The binder, an antibody Fv, covered a surface of the target, a Streptomyces peptidoglycan-binding protein, where a helix ended in arginines and a cysteine and ran into a glycine-rich loop. Side chains from neighbouring helices completed the patch.

Target sequence: MPGETTLRKLLGTLPGRPKPAAKVVDLSKLLAAARTDPAKSGTPVSYAGARIVEDALAAEGLLAKRYVDSHFGTQTKAAYAAWQRRCGYHGADADGLPGRASLDILAKHHGFTVTA

Starting Fv: VH: QVQLTESGPGLVAPSQSLSITCTVSGFSLTYYSLHWVRQPPGKGLEWLVVILVKGSTYYNSALKSRLSISKDNSKSQVFLKMNSLQTDDTAMYYCARYAGSLYWGQGTTLTVSS VL: DIELTQSPATLSVTPGDSVSLSCRASQSVSNNLHWYQQKSHESPRLLIKYASQSVSGIPSRFSGSGSGTDFTLSINSVETEDFGMYFCQQDLNYSLTFGGGTKLEIK

The predicted pose of the binder on its target:
């Protein structure tokens, strides 16, 4: 639990040191990218925040690094389905389309927050 | 190295309760769901129950009234309890890690006999 | 529940033969069908996942095919280490089911 000293550091009382930017993933934008991005990797990026999720999937060993390109295409969708299965979801619940429950688990392990 | 090790009482009298522990290593129960499956001698495999990463559970409907599952993530353990044992509950009991397919433990034998 | 029917129950072969094992589902499971080998006194071992996907560490002589209701495990040029039980398993939903198994035995 952060104390008062930690809060002063969060308020930037130390000279010249910016705080790291929080990583935030908007679930609605992520899901829209998963539904609309073309199958081919590296085509136009519809939501740059998809990269945060792809980095996490790569760290889990589910997505090859060459597909970490902010494009939620076939390979990223397959990797996300594998993540959903690791969480215990089956069939239609593990379709590669991000849901809140599976994304929250990924976010907890990889240090990002989820907004709707 | 991924390892699942089941431990239980081995021999139990009819009408008693079973408690079996699955101890896992090489992976975390905060990342993987876990199933229990049994195999009576010379027979096929029967799925019993799953516990998901977030703690949700699903039970074999024929056995649900006698089964419960829980886990302790910090101890890397999953617990199976089965009440009102009968001789036809005699089987090898496996825990298995799920991630789209099953990775099986070594199994532990339960014999229900008077 | 989704019933899986395996045939034949027993398959007697000579090493070097090529064989096919059948699994039929009572309703479509799409590609949610996996194959396991179980040798005597051992726990099951995954051979093929999602009907046809290879598994690391499994010899390439094992392959799978099919979708929906009809699935096949093929073993090209059976080796002596391949004798044992083979099970299919579906995970379309959370209630897993297994086939009754095919025993592969030496002729």
């Amino acid at each position: 639990m952060p104390g008062e000293t930690t809060l002063r550091k969060l308020l930037g009382t130390l000279p010249g040191r910016p705080k790291p930017a929080a990583k935030v993933v908007d679930l609605s934008k992520l899901l829209a990218a998963a539904r609309t991005d073309p199958a081919k990797s590296g085509t136009p990026v519809s939501y740059a925040g998809a990269r945060i999720v792809e980095d996490a999937l790569a760290a889990e060993g589910l997505l090859a690094k060459r597909y970490v390109d902010s494009h939620f295409g076939t390979q990223t969708k397959a990797a996300y389905a594998a993540w959903q299965r690791r969480c215990g979801y089956h069939g239609a619940d593990a379709d590669g389309l991000p849901g809140r429950a599976s994304l929250d688990i990924l976010a907890k392990h990889h240090g990002f927050t989820v907004t709707a | 190295q991924v390892q699942l090790t089941e431990s239980g009482p081995g021999l139990v009298a009819p009408s008693q309760s079973l408690s079996i522990t699955c101890t896992v290593s090489g992976f975390s129960l905060t990342y993987y769901s876990l199933h229990w499956v049994r195999q009576p001698p010379g027979k096929g495999l029967e799925w019993l129950v799953v516990i998901l990463v977030k703690g949700s559970t699903y039970y074999n409907s024929a056995l649900k009234s006698r089964l419960s599952i829980s886990k302790d993530n910090s101890k890397s353990q999953v617990f199976l309890k089965m009440n009102s044992l009968q001789t036809d509950d005699t089987a090898m009991y496996y825990c298995a890690r799920y991630a789209g397919s099953l990775y099986w433990g070594q199994g532990t034998t339960l014999t229900v006999s008077s | 529940d989704i019933e899986l029917t395996q045939s034949p129950a027993t398959l007697s072969v000579t090493p070097g033969d090529s064989v096919s094992l059948s699994c039929r589902a009572s309703q479509s499971v799409s590609n949610n069908l996996h194959w396991y080998q179980q040798k005597s006194h051992e726990s099951p071992r995954l051979l093929i996942k999602y009907a046809s996907q290879s598994v690391s560490g499994i010899p390439s002589r094992f392959s799978g095919s099919g979708s929906g209701t009809d699935f096949t495990l093929s073993i090209n040029s059976v080796e002596t280490e391949d004798f044992g039980m083979y099970f299919c398993q579906q995970d379309l939903n959370y209630s897993l089911t297994f086939g009754g198994g095919t025993k592969l035995e030496i002729k």

All structures and binding changes here were computed, reflecting how a model judged each variant's interface, and none was measured. Numbering runs sequentially along each chain, without an antibody numbering scheme. Each candidate was built on and compared with the best design so far, the parent sequence.

The first candidate was heavy-chain Y32Q, at a CDR-H1 tyrosine that lay against target R86. The binder carrying it was predicted to match the parent sequence, and the swap was not kept. Glutamine only grazed R86, and heavy-chain V53 lost its backbone hydrogen bond to target C87. New contacts, from heavy-chain Y98 to target G88 and light-chain L92 to target G91, may have compensated.

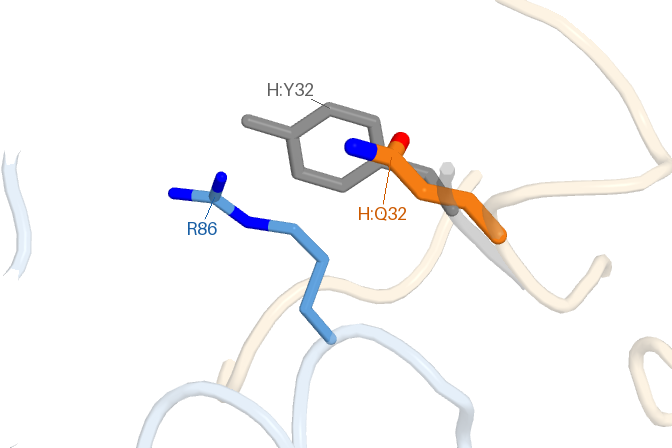
Heavy-chain Y32Q beside target R86, with the old side chain in gray, the new one in orange and the target in blue. These views use one predicted model apiece and draw its polar contacts as dashes; a bond that most other predictions lack is treated as absent in the text.

Heavy-chain L52Y replaced a CDR-H2 leucine that rested on target G88 and Y89. The variant was expected to bind far less strongly. The model could not place it reliably, but a leucine lying so close to the target's loop may have left no room for a long, rigid ring.

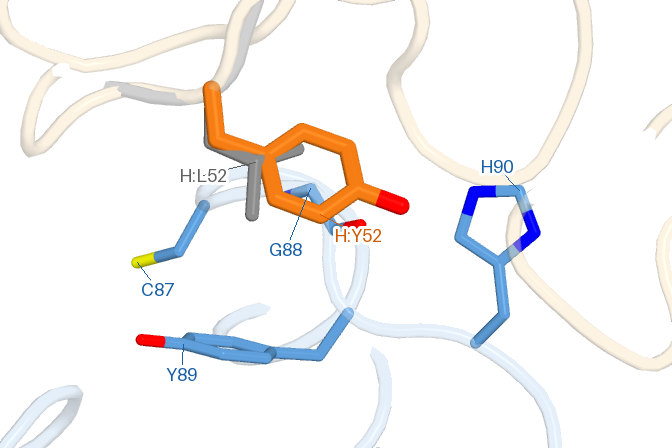
Heavy-chain L52Y laid onto the parent's pose, with target C87, G88, Y89 and H90.

Light-chain N93Q lengthened a CDR-L3 residue whose backbone hydrogen-bonded to target H90. In predicted binding, this was a step backward. No dependable pose emerged, and since glutamine offers the same backbone groups, the original contact did not explain the loss.

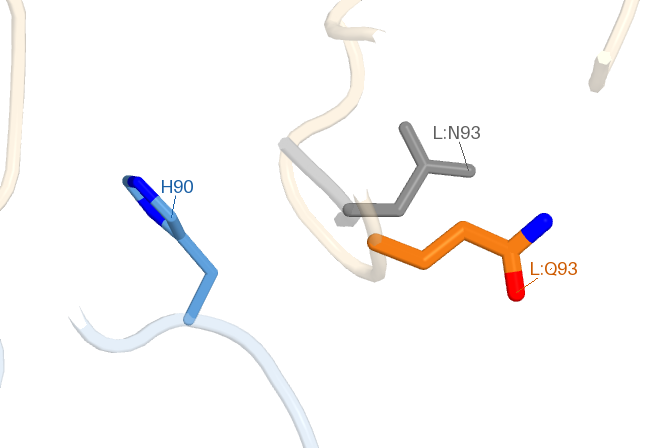
Light-chain N93Q near target H90.

Heavy-chain Y31E+Y98H came together with light-chain Y94I. Heavy-chain Y31 had touched target E60, W83, R86 and H109, hydrogen-bonding to the last, and heavy-chain Y98 had leaned on target H90. Light-chain Y94 had contacted target Y89 and H90 and hydrogen-bonded to D93. Modelled engagement faded sharply, leaving the pose uncertain. A glutamate near E60 might have been repelled, and isoleucine lacks a hydroxyl for D93, but the blame could not be divided.

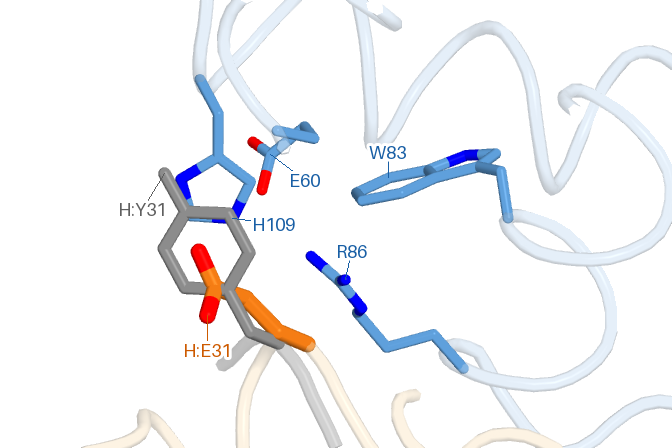
Heavy-chain Y31E laid onto the parent's pose, with target E60, W83, R86 and H109.

Another candidate joined heavy-chain V53L+G100L to light-chain Y94R, again at the tyrosine by target D93. Heavy-chain V53 had sat against target C87 and I105, and heavy-chain G100 had just brushed R85. This binder was predicted to fall far short of the parent sequence and had no trustworthy pose. Crowding by the leucines and loss of the aromatic ring were both plausible causes.

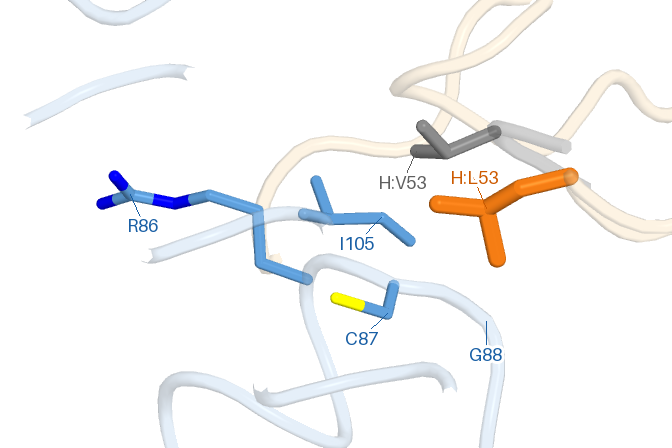
Heavy-chain V53L among target R86, C87, G88 and I105.

Heavy-chain Y32I+Y98F+G100I altered the residues next to target R86, H90 and R85, respectively. The variant was expected to bind much more weakly, and its position on the target was unresolved. A branched side chain in place of glycine could have strained CDR-H3, though the other swaps may have contributed.

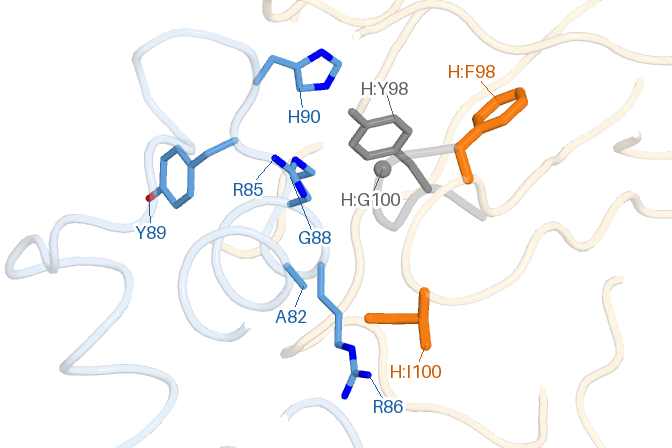
Heavy-chain G100I and Y98F laid onto the parent's pose, near target R85, R86 and H90.

Heavy-chain Y98Q changed only the CDR-H3 tyrosine that met target H90. For computed binding, it was a setback. With no reliable pose, I could only infer that the ring helped support the target's loop in this background, a job for which a flexible amide was less suited.

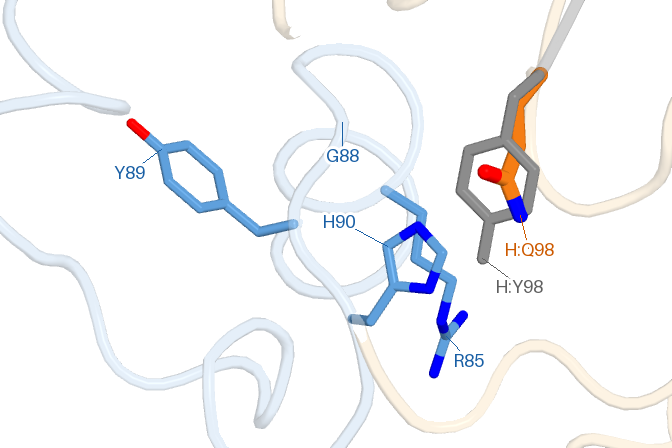
Heavy-chain Y98Q laid onto the parent's pose, with target R85, G88, Y89 and H90.

Heavy-chain Y31R returned to the CDR-H1 tyrosine that spanned target E60, W83, R86 and H109. Predicted engagement intensified greatly, and this became the parent sequence. Arginine gave up W83 and R86 but still packed against E60 and H109, kept the hydrogen bond to H109, and formed a salt bridge with E60. Charge pairing probably outweighed the lost aromatic packing, consistent with the poor showing of the candidate that put glutamate here.

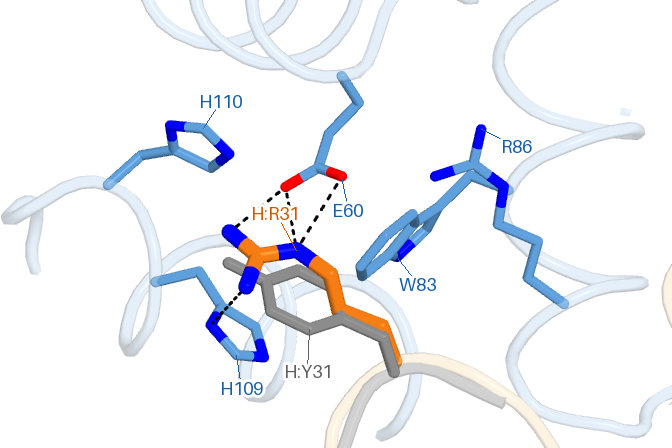
Heavy-chain Y31R with target E60, W83, R86, H109 and H110.

Heavy-chain Y98L removed a ring that now contacted both target R85 and H90. The binder carrying it was predicted to underperform the parent sequence by a wide margin. Leucine found no lasting contact and the pose shifted, taking heavy-chain A99 off target R86 and breaking the bond from light-chain N93 to H90. The smaller side chain apparently could not hold the arrangement in this background.

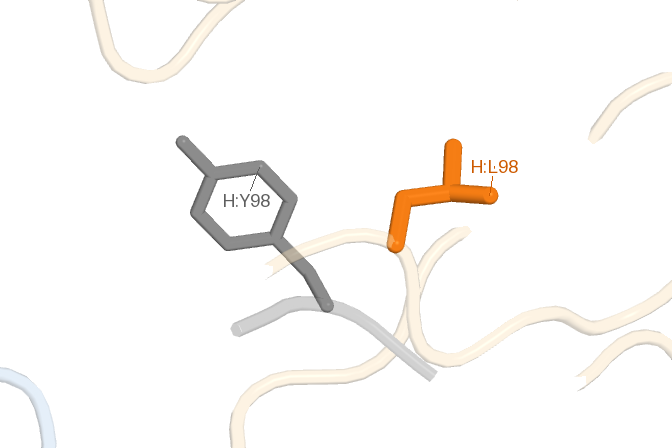
Heavy-chain Y98L, with the earlier binder laid onto the new pose and no target residue close enough to draw.

Heavy-chain K54E reversed the charge of a CDR-H2 lysine that lay along target I105. The variant was expected to bind more strongly, and the swap was carried forward. Glutamate retained the I105 contact and added a hydrogen bond to target Y89. Its carboxylate can accept a bond from a tyrosine hydroxyl, as lysine's charged amine cannot, which probably explained the gain.

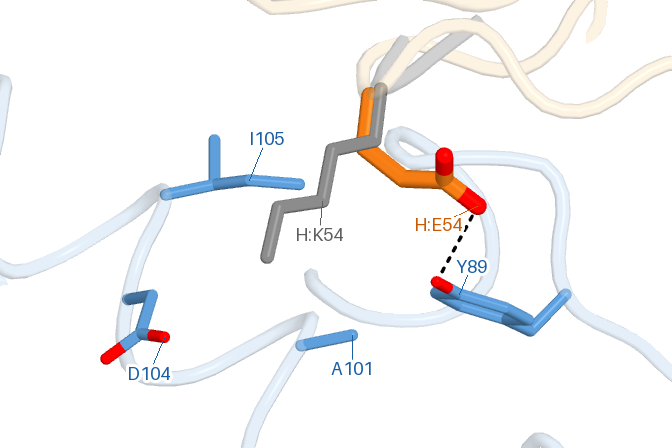
Heavy-chain K54E with target Y89, A101, D104 and I105.

Light-chain L92Q swapped a CDR-L3 leucine that only skimmed target H90 and G91. In predicted binding it was neither a gain nor a loss, so the parent sequence stood. Glutamine was just as peripheral, suggesting that little was asked of this side chain.

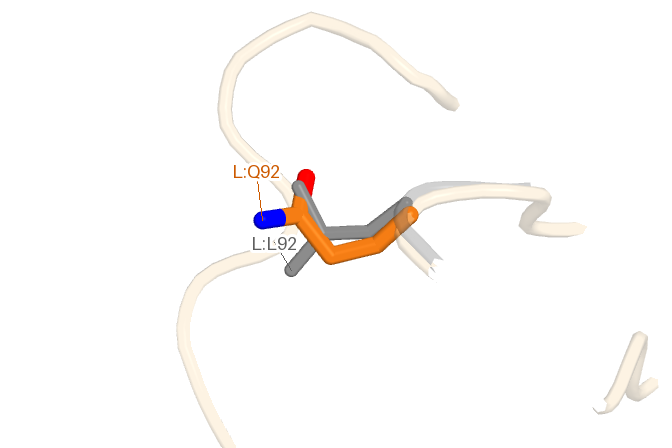
Light-chain L92Q, with no target residue close enough to draw.

Light-chain L96F enlarged another CDR-L3 leucine, one in marginal contact with target H90. Modelled engagement fell away steeply. Phenylalanine made no persistent contact, the pose moved, and light-chain Y50 lost its packing and hydrogen bond with target R85. The extra bulk may have changed how the binder's loops sat together.

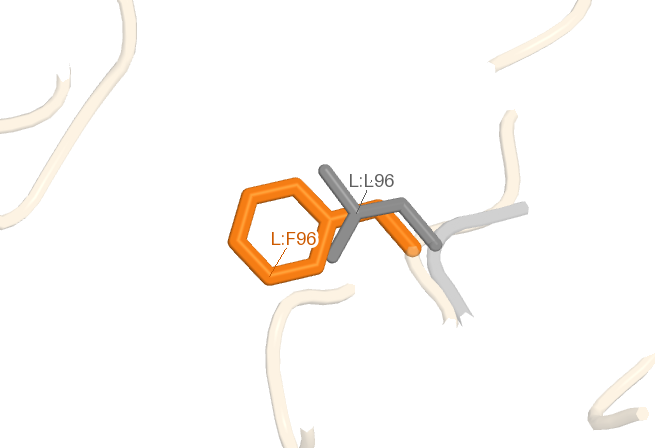
Light-chain L96F, with the earlier binder laid onto the new pose and no target residue close enough to draw.

Light-chain Y50Q tested the CDR-L2 tyrosine that packed against and hydrogen-bonded to target R85. This binder was predicted to perform about as well as the parent sequence, which was retained. Glutamine scarcely reached R85. Meanwhile, light-chain L92 gained a backbone bond to target G91 as light-chain N93 lost its own to H90. The R85 contact therefore seemed dispensable, at least with this adjustment.

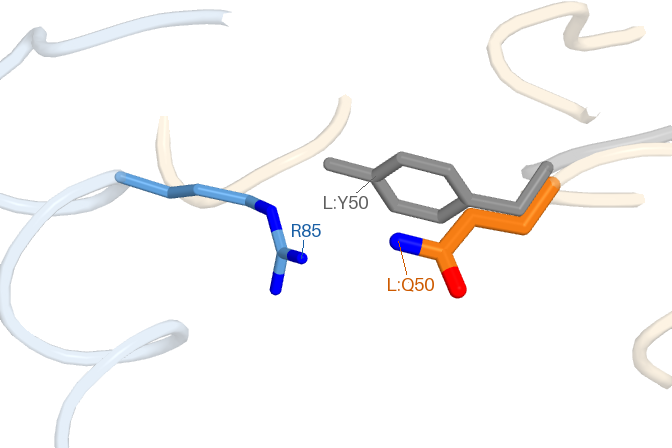
Light-chain Y50Q beside target R85.

Heavy-chain Y98L was then combined with light-chain N32Y+L92Q. Heavy-chain Y98 had contacted target R85 and H90, light-chain N32 in CDR-L1 had no regular partner, and light-chain L92 had skimmed target H90 and G91. The variant was expected to bind more strongly and became the parent sequence, with all three swaps.

The new tyrosine settled on target G91, while the leucine stayed out of contact and the glutamine remained marginal. Heavy-chain A99 met target R85, light-chain D91 packed against target H90, and light-chain Y94 bonded to the H90 backbone. Light-chain D91 and N93 lost their backbone bonds to H90. Alone, Y98L had been very costly in an earlier parent and L92Q neutral. The added ring may have supplied alternative support for the target's loop, but N32Y was never tried by itself, so the credit belonged to the combination.

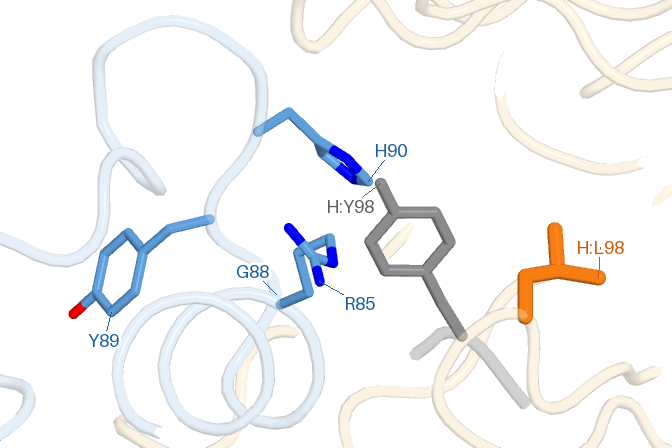
Heavy-chain Y98L with target R85, G88, Y89 and H90.

Next came heavy-chain S33T+V53L+G100D. Heavy-chain S33 had hydrogen-bonded to the backbone of target R86, V53 had bonded to the C87 backbone and touched C87 and I105, and G100 had no stable contact. In computed binding, this was a large step backward. The backbone bonds survived, threonine added packing on target C87 and G88, and leucine reached R86. Aspartate found no partner, however, and heavy-chain E54 left target I105. Crowding or an unpaired charge might have been responsible, but the contacts did not settle it.

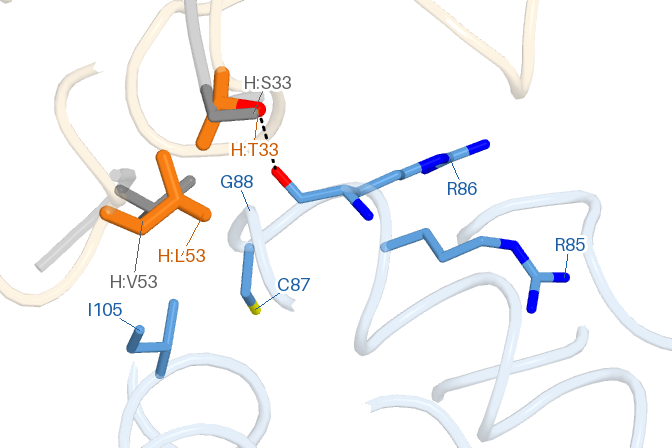
Heavy-chain S33T and V53L with target R85, R86, C87, G88 and I105.

Heavy-chain L52I+G100D was paired with light-chain L96F, changing the leucine on target G88 and Y89, the free glycine, and the leucine at the edge of target H90. Predicted engagement weakened. Isoleucine kept the same partners, aspartate formed a salt bridge with target R86, phenylalanine met H90, and CDR-L3 gained backbone bonds. Yet heavy-chain E54 lost both target Y89 and I105, and heavy-chain S33 lost a bond to the R86 backbone. Those losses may have outweighed the additions.

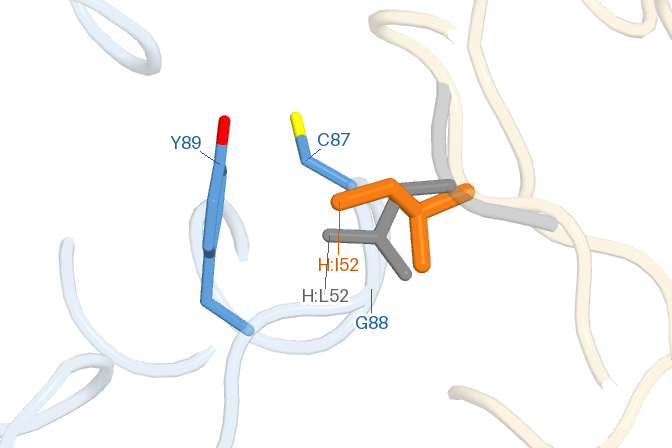
Heavy-chain L52I with target C87, G88 and Y89.

Heavy-chain E54D was tried with light-chain D91N+Y94V. Heavy-chain E54 had engaged target Y89 and I105, light-chain D91 had rested on target H90, and light-chain Y94 had spanned target Y89, H90 and D93. The binder carrying these swaps was predicted to do far worse than the parent sequence and could not be placed with confidence. Aspartate may have been too short to reach Y89, and valine could replace neither the ring nor its hydroxyl, though no swap was isolated.

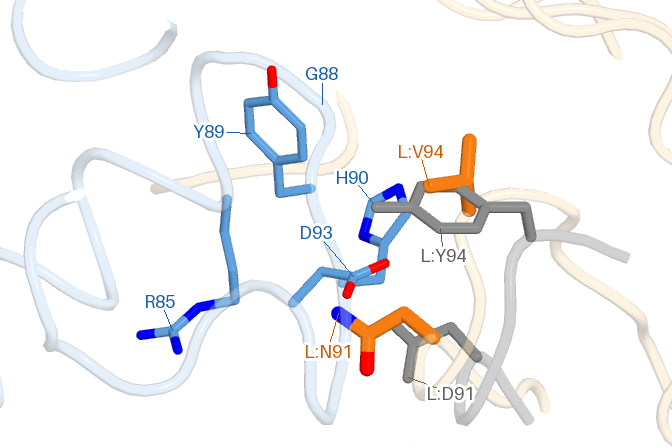
Light-chain Y94V and D91N with target R85, G88, Y89, H90 and D93.

The best design overall carried heavy-chain Y31R+K54E+Y98L and light-chain N32Y+L92Q. Its interface was modelled with confidence, and it was predicted to bind far better than the starting Fv.

Final Fv: VH: QVQLTESGPGLVAPSQSLSITCTVSGFSLTRYSLHWVRQPPGKGLEWLVVILVEGSTYYNSALKSRLSISKDNSKSQVFLKMNSLQTDDTAMYYCARLAGSLYWGQGTTLTVSS VL: DIELTQSPATLSVTPGDSVSLSCRASQSVSNYLHWYQQKSHESPRLLIKYASQSVSGIPSRFSGSGSGTDFTLSINSVETEDFGMYFCQQDQNYSLTFGGGTKLEIK

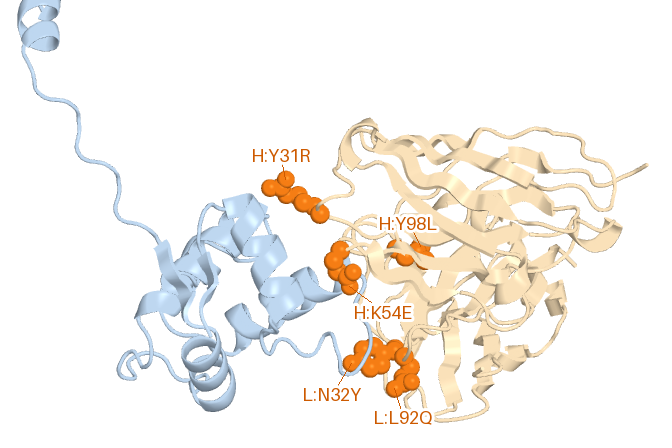
The final complex, with the target in pale blue, the binder in pale orange and the changed side chains as orange spheres.

For this target, the predictions most clearly favored arginine at heavy-chain 31, pairing with target E60 and bonding to H109, and glutamate at heavy-chain 54, reaching target Y89 while lying on I105. Between them, heavy-chain S33 and V53 held the backbone of target R86 and C87, and L52 fitted against G88 and Y89. The target's loop seemed to want aromatic support. Light-chain Y94 covered Y89, H90 and D93, and every candidate replacing it fared badly, though always with other swaps. Heavy-chain Y98 was given up profitably only alongside light-chain N32Y+L92Q. Glutamine was tolerated at heavy-chain 32 and light-chain 50 and 92.

The predictions argued against aromatic bulk at heavy-chain 52 or light-chain 96 and against lengthening light-chain N93. On the weaker evidence of combined swaps, they also disfavored an acid facing target E60, leucine at heavy-chain 53 and replacing heavy-chain G100. Added contacts were a poor guide when they came at the expense of the existing hold on target Y89 and I105.